# Shaping a minibinder against a cupin protein

The target is a cupin domain-containing protein from the TACK group of archaea. Its site combines strand residues, several aromatic or charged, with neighbouring loops.

Target sequence: MWKIIRSRESNFESYGKGVAEIKRLMRQSSSEGRFEGLGLLKVPSNGIFPKHIHPEREEIYYVLSGSGILMIEDSEVNVSEGDAVYISGNVQHGLKNPSIKDLLVLYATAFK

Starting minibinder: GRTAEELIELAKKLYRIYEENKDAEVRAAVSKAHHRVVDEAEEVGEPELLAVVSEKEDVIHAP

Structure prediction before any mutation:
């Protein structure tokens, strides 16, 4: 089975009643395959995607546009366009964007 | 299928279980069940219902 998901046919929605937005392009359960989700995460200027952890899933971020700070465990690391980040299930992570430009991240999650 | 009210109540229960448990197997099971609740809400076709049951995706399916 295969499918195409057209990003232009979806809209960004508010995340966490907060300062981030998300466009969930793909979702599926562990009974359908290993990939749980794929989408776009937008952290606007001065926005925060809060630290969290999901031990049942591993994740990749790819920075599509902009720059920001990856909060990962007790560290903060600069990330920018073209960077890829691997996050295992036991790693706390979040993002913050002190810059003027939107931080746009492609995310992909997979069940362990 | 389940009614709108039943789907809302199930979404709330799943959120509580997810928040109260850090066990990977429990959370994977909750995630699977919540995907089903969202799918059923989409089949009902009420935009307000889908919005309510999907609200907890920010936690259960956080990227």
């Amino acid at each position: 089975m295969w499918k195409i998901i057209r990003s232009r046919e979806s809209n960004f929605e508010s995340y966490g009643k907060g300062v981030a937005e998300i466009k969930r392009l793909m979702r599926q359960s562990s009974s359908e395959g290993r990939f749980e989700g794929l989408g776009l995460l937008k952290v606007p200027s001065n926005g925060i995607f809060p630290k969290h952890i999901h031990p049942e899933r591993e994740e990749i971020y790819y920075v599509l546009s902009g720059s920001g700070i990856l909060m990962i465990e007790d560290s903060e690391v600069n990330v920018s366009e073209g960077d890829a980040v691997y996050i295992s299930g036991n790693v706390q992570h979040g993002l913050k964007n002190p810059s003027i430009k939107d931080l746009l991240v492609l995310y992909a999650t997979a069940f362990k | 299928g389940r009614t709108a009210e039943e789907l809302i109540e199930l979404a709330k229960k799943l959120y509580r279980i997810y928040e109260e448990n850090k066990d990977a197997e429990v959370r994977a099971a909750v995630s699977k069940a919540h995907h089903r609740v969202v799918d059923e809400a989409e089949e009902v076709g009420e935009p307000e219902l889908l919005a309510v049951v999907s609200e907890k995706e920010d936690v259960i399916h956080a990227p």

The 63-residue binder has three helices and a short tail. Every structure and effect described here comes from computation, and none has been checked by experiment. Substitutions are always in the binder, and each variant is compared with the incumbent, the best design so far.

## 1. p.Ala28Thr

What follows when threonine replaces alanine in helix 2?

Prediction: The substitution is predicted to improve binding and is carried forward. Ala28 only grazes target Glu56, whereas the larger threonine rests against target Phe111, a plausible source of the gain. Binder Ser31 also gains a hydrogen bond to target Glu36, while binder Ala24 and Arg27 lose contact with target Pro55.

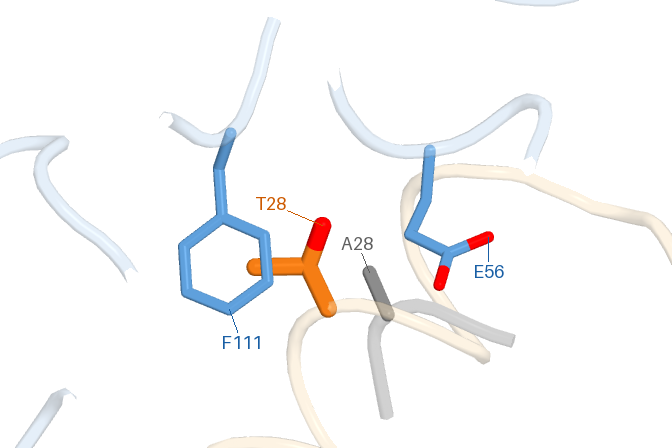
p.Ala28Thr with target Glu56 and Phe111, showing the old side chain in gray, the new in orange and target residues in blue. These views use one predicted model apiece and draw its polar contacts as dashes; the discussion ignores those that don't recur across predictions.

## 2. p.Ala24Gly/p.Pro63Ser

How do glycine in helix 2 and a terminal serine fare?

Prediction: The pair is predicted to impair binding severely. In the incumbent, Ala24 touches target Glu56, and Pro63 nestles among target Tyr15, Ile22, Phe49 and Tyr107. The variant cannot be placed reliably. Serine may suit that nonpolar pocket poorly, or glycine may loosen the helix.

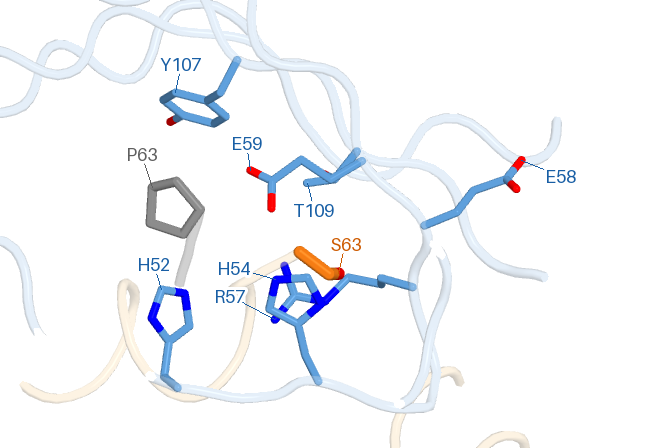
p.Pro63Ser overlaid on the incumbent's pose, with target His52, His54, Arg57 and Tyr107.

## 3. p.Asp58Met/p.Pro63His

What about methionine in helix 3 with a terminal histidine?

Prediction: Modelled binding is greatly impaired, and the binder's position becomes uncertain. Methionine cannot reproduce Asp58's salt bridge to target Arg24, and histidine is bulkier and more polar than the proline it replaces. Either could be responsible.

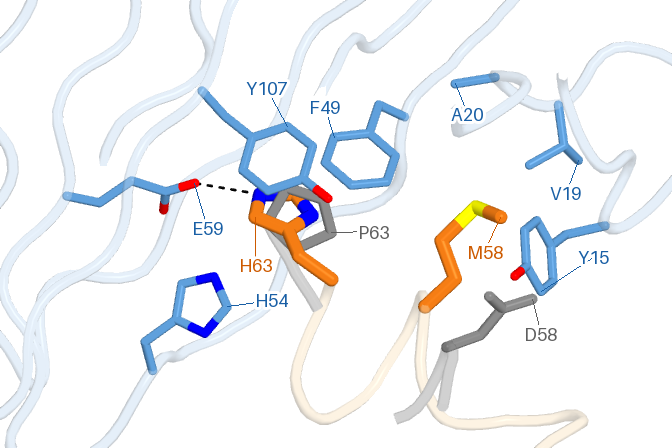
p.Asp58Met/p.Pro63His with target Tyr15, Phe49, His54 and Tyr107.

## 4. p.Lys32Val/p.Asp58Leu

What happens when charged residues in helices 2 and 3 turn nonpolar?

Prediction: This variant is predicted to impair binding. Lys32 lies against target Gln28 and Phe111, while Asp58 pairs with target Arg24 and hydrogen-bonds to the target's Gly16 backbone. Leucine's side chain can do neither, a possible explanation, though no dependable structure emerges.

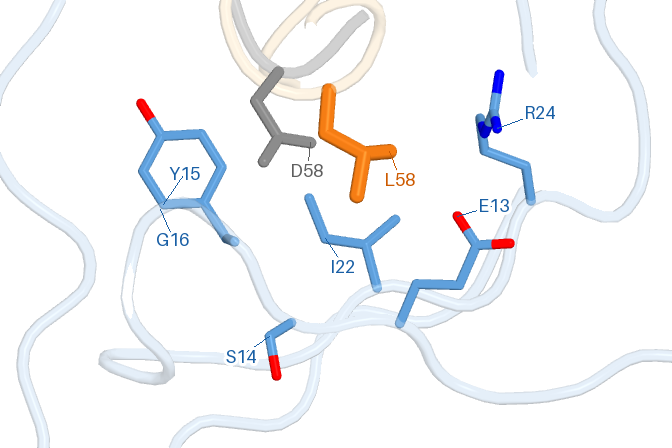
p.Asp58Leu with target Tyr15, Gly16 and Arg24.

## 5. p.His61Gln/p.Ala62Leu

How does the junction of helix 3 and the tail respond to glutamine and leucine?

Prediction: A large impairment of binding is expected. His61 hydrogen-bonds to target Glu36, and Ala62's backbone to target His54 and Arg57. The new arrangement is unresolved, but glutamine may miss Glu36, or leucine may crowd the closely held backbone.

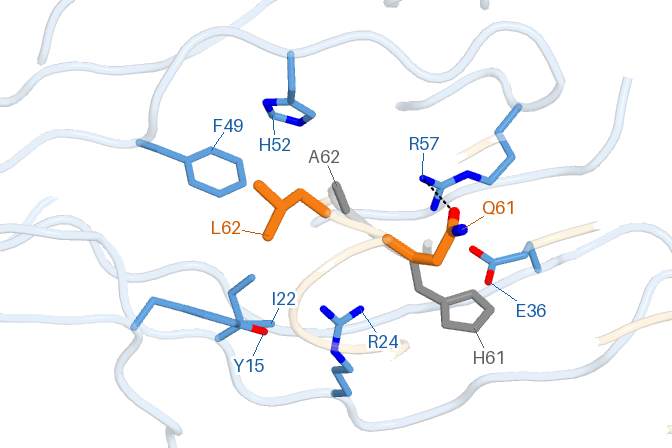
p.His61Gln/p.Ala62Leu with target Arg24, Glu36, His52 and Arg57.

## 6. p.Glu57Arg

What does a charge reversal in helix 3 do?

Prediction: Computed binding is about the same, so the incumbent stays. Glu57 forms salt bridges with target Arg24 and Arg27. The new arginine pairs with target Glu13 instead, though it sits near Arg24's like charge. Binder Asp39 picks up target Arg27, while some contacts elsewhere lapse. Gains and losses appear to cancel.

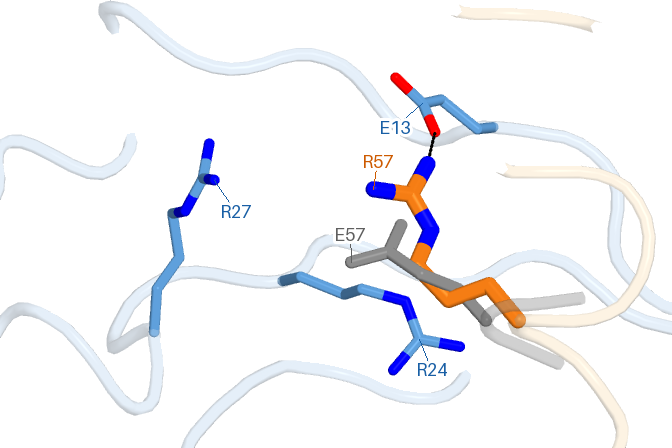
p.Glu57Arg with target Glu13, Arg24 and Arg27.

## 7. p.Lys32His

How does histidine compare with lysine in helix 2?

Prediction: Binding is predicted to be essentially unchanged, and lysine is retained. Both side chains lean on target Gln28 and Phe111, suggesting that a full positive charge is unnecessary here.

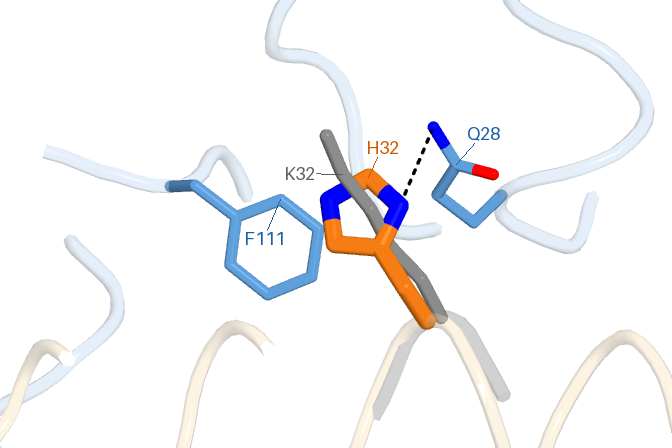
p.Lys32His with target Gln28 and Phe111.

## 8. p.Ala29Glu/p.Lys32Ile

What comes of placing glutamate and isoleucine in helix 2?

Prediction: Together they are predicted to improve binding, making a new incumbent. Ile32 keeps the contact with target Phe111 and trades target Gln28 for the loop of Ser29, Ser30 and Ser31. A branched, nonpolar side chain may fit there more snugly. Binder position 29 has no lasting contact before or after, but its contribution cannot be separated.

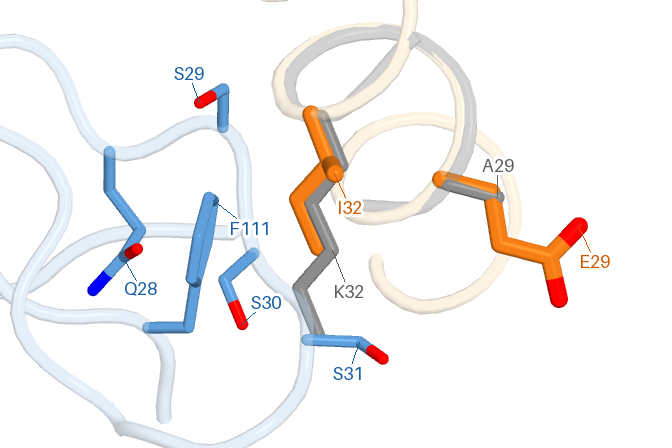
p.Ala29Glu/p.Lys32Ile with target Gln28, Ser29, Ser30, Ser31 and Phe111.

## 9. p.Ser31Phe/p.His61Glu

What results from an aromatic ring in helix 2 and an acid in helix 3?

Prediction: Binding is strongly impaired in the model, with no settled placement. Binder Ser31 already touches target Phe111, so phenylalanine may lack room. Glu61 would also bring negative charge toward target Glu36, the histidine's former partner.

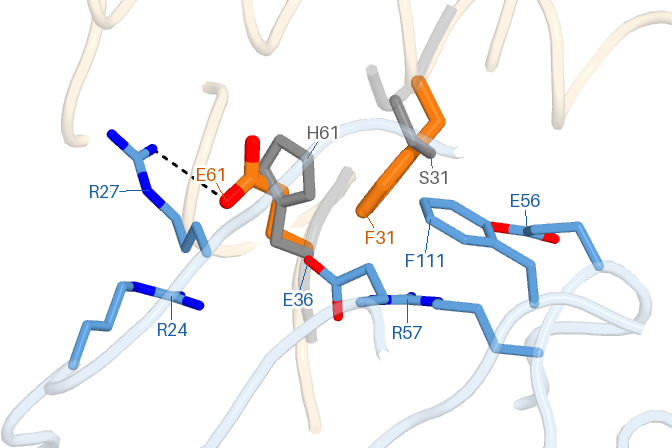
p.Ser31Phe/p.His61Glu with target Arg24, Glu36 and Phe111.

## 10. p.Arg36Met/p.Ile60Thr

How do methionine in helix 2 and threonine in helix 3 perform?

Prediction: They are predicted to impair binding sharply. Methionine cannot replace Arg36's hydrogen bond to the backbone of target Ser29. Ile60 engages target Arg57 through its own backbone, so threonine might act indirectly by unsettling helix 3. The variant's structure is too uncertain to decide.

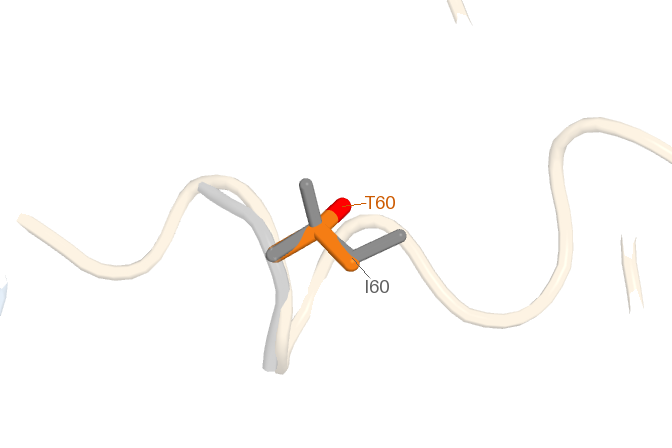
p.Ile60Thr, with no target residue near enough to draw.

## 11. p.Lys13Glu

Does reversing this charge in helix 1 matter?

Prediction: Expected binding holds level, and the substitution is not kept. Neither side chain makes steady contact with the target, consistent with the neutral result.

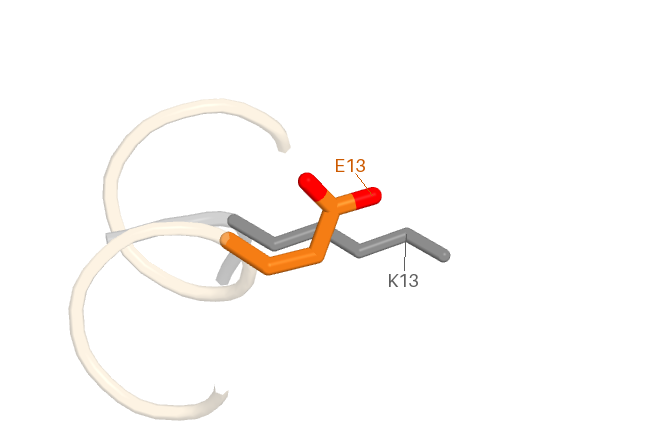
p.Lys13Glu, with no target residue in drawing range.

## 12. p.Thr28Ile/p.His35Phe

What if the contact face of helix 2 becomes more hydrophobic?

Prediction: Predicted binding is heavily impaired, and no reliable complex results. His35 lies against target Arg27, Gln28, Ser29 and Glu36 and hydrogen-bonds to Gln28's backbone, which a phenyl ring cannot do. Isoleucine may also fit less well than threonine beside target Phe111.

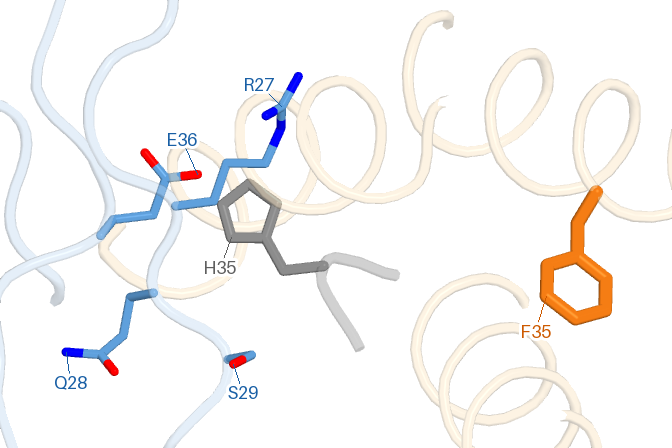
p.His35Phe overlaid on the incumbent's pose, with target Arg27, Gln28, Ser29 and Glu36.

## 13. p.Tyr18Arg/p.Val38Ser

Where do arginine in helix 1 and serine in helix 2 lead?

Prediction: The combination is predicted to impair binding greatly. Tyr18 only brushes target Glu56, and Val38 rests on target Arg27. With the variant's position unclear, lost nonpolar packing, against the target or within the binder, is only a guess.

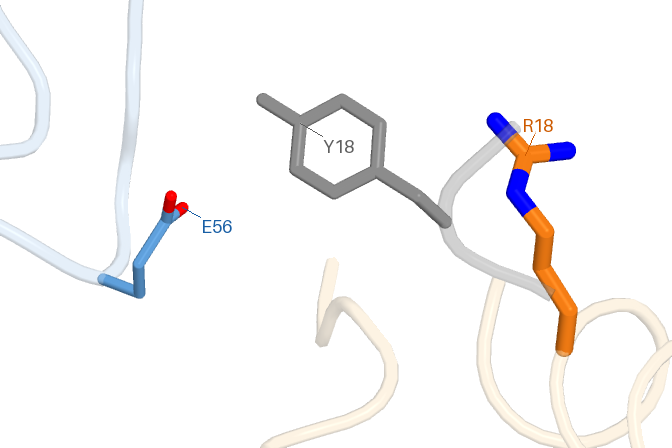
p.Tyr18Arg overlaid on the incumbent's pose, with target Glu56.

## 14. p.Tyr18Phe/p.Thr28Val

What is the effect of giving up hydroxyl groups in helices 1 and 2?

Prediction: Severe impairment of binding is predicted, with no trustworthy placement. The shapes change little, so the hydroxyl of Tyr18, near target Glu56, or of Thr28, beside target Phe111, may matter. The incumbent's contacts do not explain so large an effect.

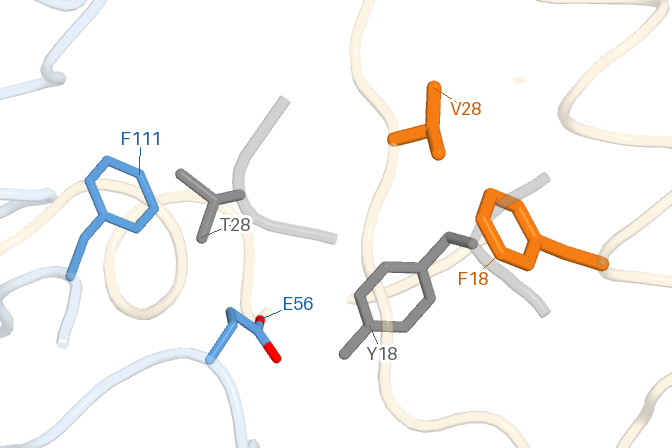
p.Tyr18Phe/p.Thr28Val overlaid on the incumbent's pose, with target Glu56 and Phe111.

## 15. p.Arg16Glu/p.Glu19Lys

What do opposite charge reversals in helix 1 produce?

Prediction: They are predicted to improve binding greatly, and both join the incumbent. Neither position steadily touches the target before or after. However, binder Tyr18 now settles against target Glu56 and binder Arg27 forms a salt bridge with it, while binder Asp39 loses a hydrogen bond to target Ser29. The benefit is probably indirect, perhaps through a shift in the helices.

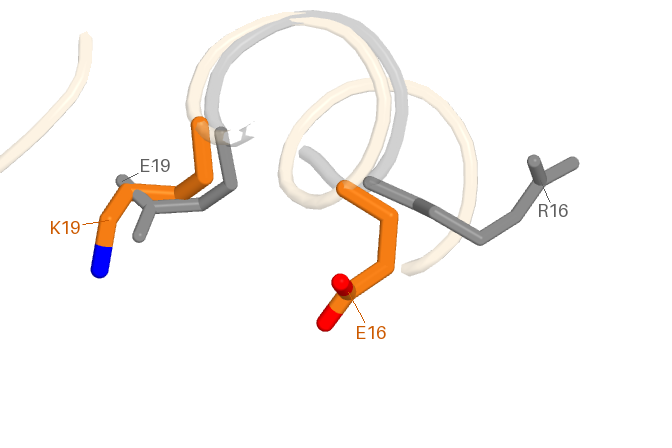
p.Arg16Glu/p.Glu19Lys, with no target residue close enough to show.

## 16. p.Ser31Ile/p.Ala62Val

How do branched side chains fare in helix 2 and the tail?

Prediction: Computed binding is drastically impaired, leaving the complex ill defined. Binder Ser31 meets target Phe111, while Ala62 touches target His52 and bonds through its backbone to target His54 and Arg57. Either spot may be too tight for added bulk.

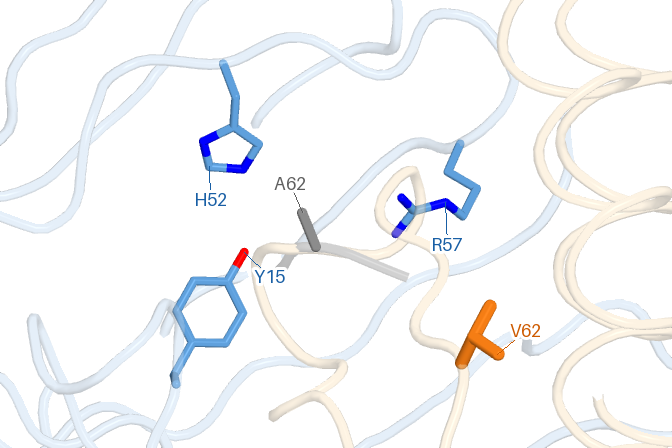
p.Ala62Val overlaid on the incumbent's pose, with target Tyr15, His52 and Arg57.

## 17. p.Asp58Leu

What does this helix 3 leucine do alone?

Prediction: It is predicted to impair binding severely. Asp58 lies against target Tyr15, hydrogen-bonds to target Gly16's backbone and pairs with target Arg24. The variant finds no convincing position, probably because leucine lacks the carboxylate for those polar links.

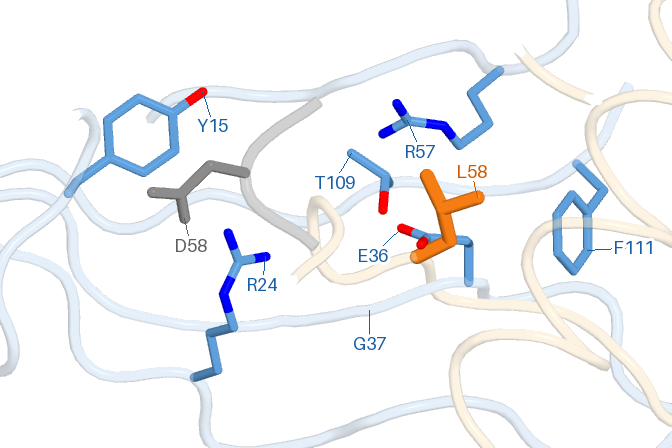
p.Asp58Leu overlaid on the incumbent's pose, with target Tyr15, Arg24 and Glu36.

## What the target wants

The best design carries p.Arg16Glu/p.Glu19Lys/p.Ala28Thr/p.Ala29Glu/p.Lys32Ile and is predicted to bind far better than the start.

Final sequence: GRTAEELIELAKKLYEIYKENKDAEVRTEVSIAHHRVVDEAEEVGEPELLAVVSEKEDVIHAP

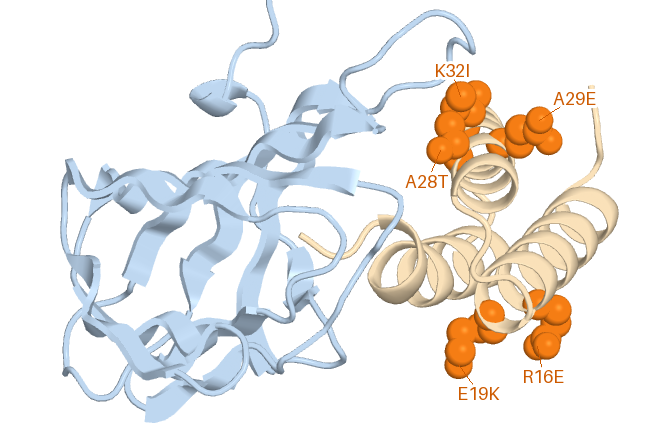
The final complex, with the target pale blue, the binder pale orange and side chains that differ from the start as orange spheres.

At the binder's C-terminal end, the predictions favor aspartate at 58 facing target Arg24, histidine at 61 for target Glu36, a small residue at 62, and proline at 63 in the aromatic pocket. Only Asp58 among these is tested alone.

In helix 2, they favor binder Thr28, a small Ser31 and a nonpolar Ile32 around target Phe111, with His35 and Arg36 hydrogen-bonding to the target's loop backbone. Binder Tyr18 and Arg27 engage target Glu56, apparently helped by the binder's Glu16/Lys19 pair. Binder positions 13 and 57 tolerate charge reversal.

The predictions argue against a nonpolar residue at binder position 58 and, less certainly because the substitutions come in pairs, against bulk at 31 or 62, replacing Pro63, or removing hydrogen-bonding groups at 18, 28, 35 or 36.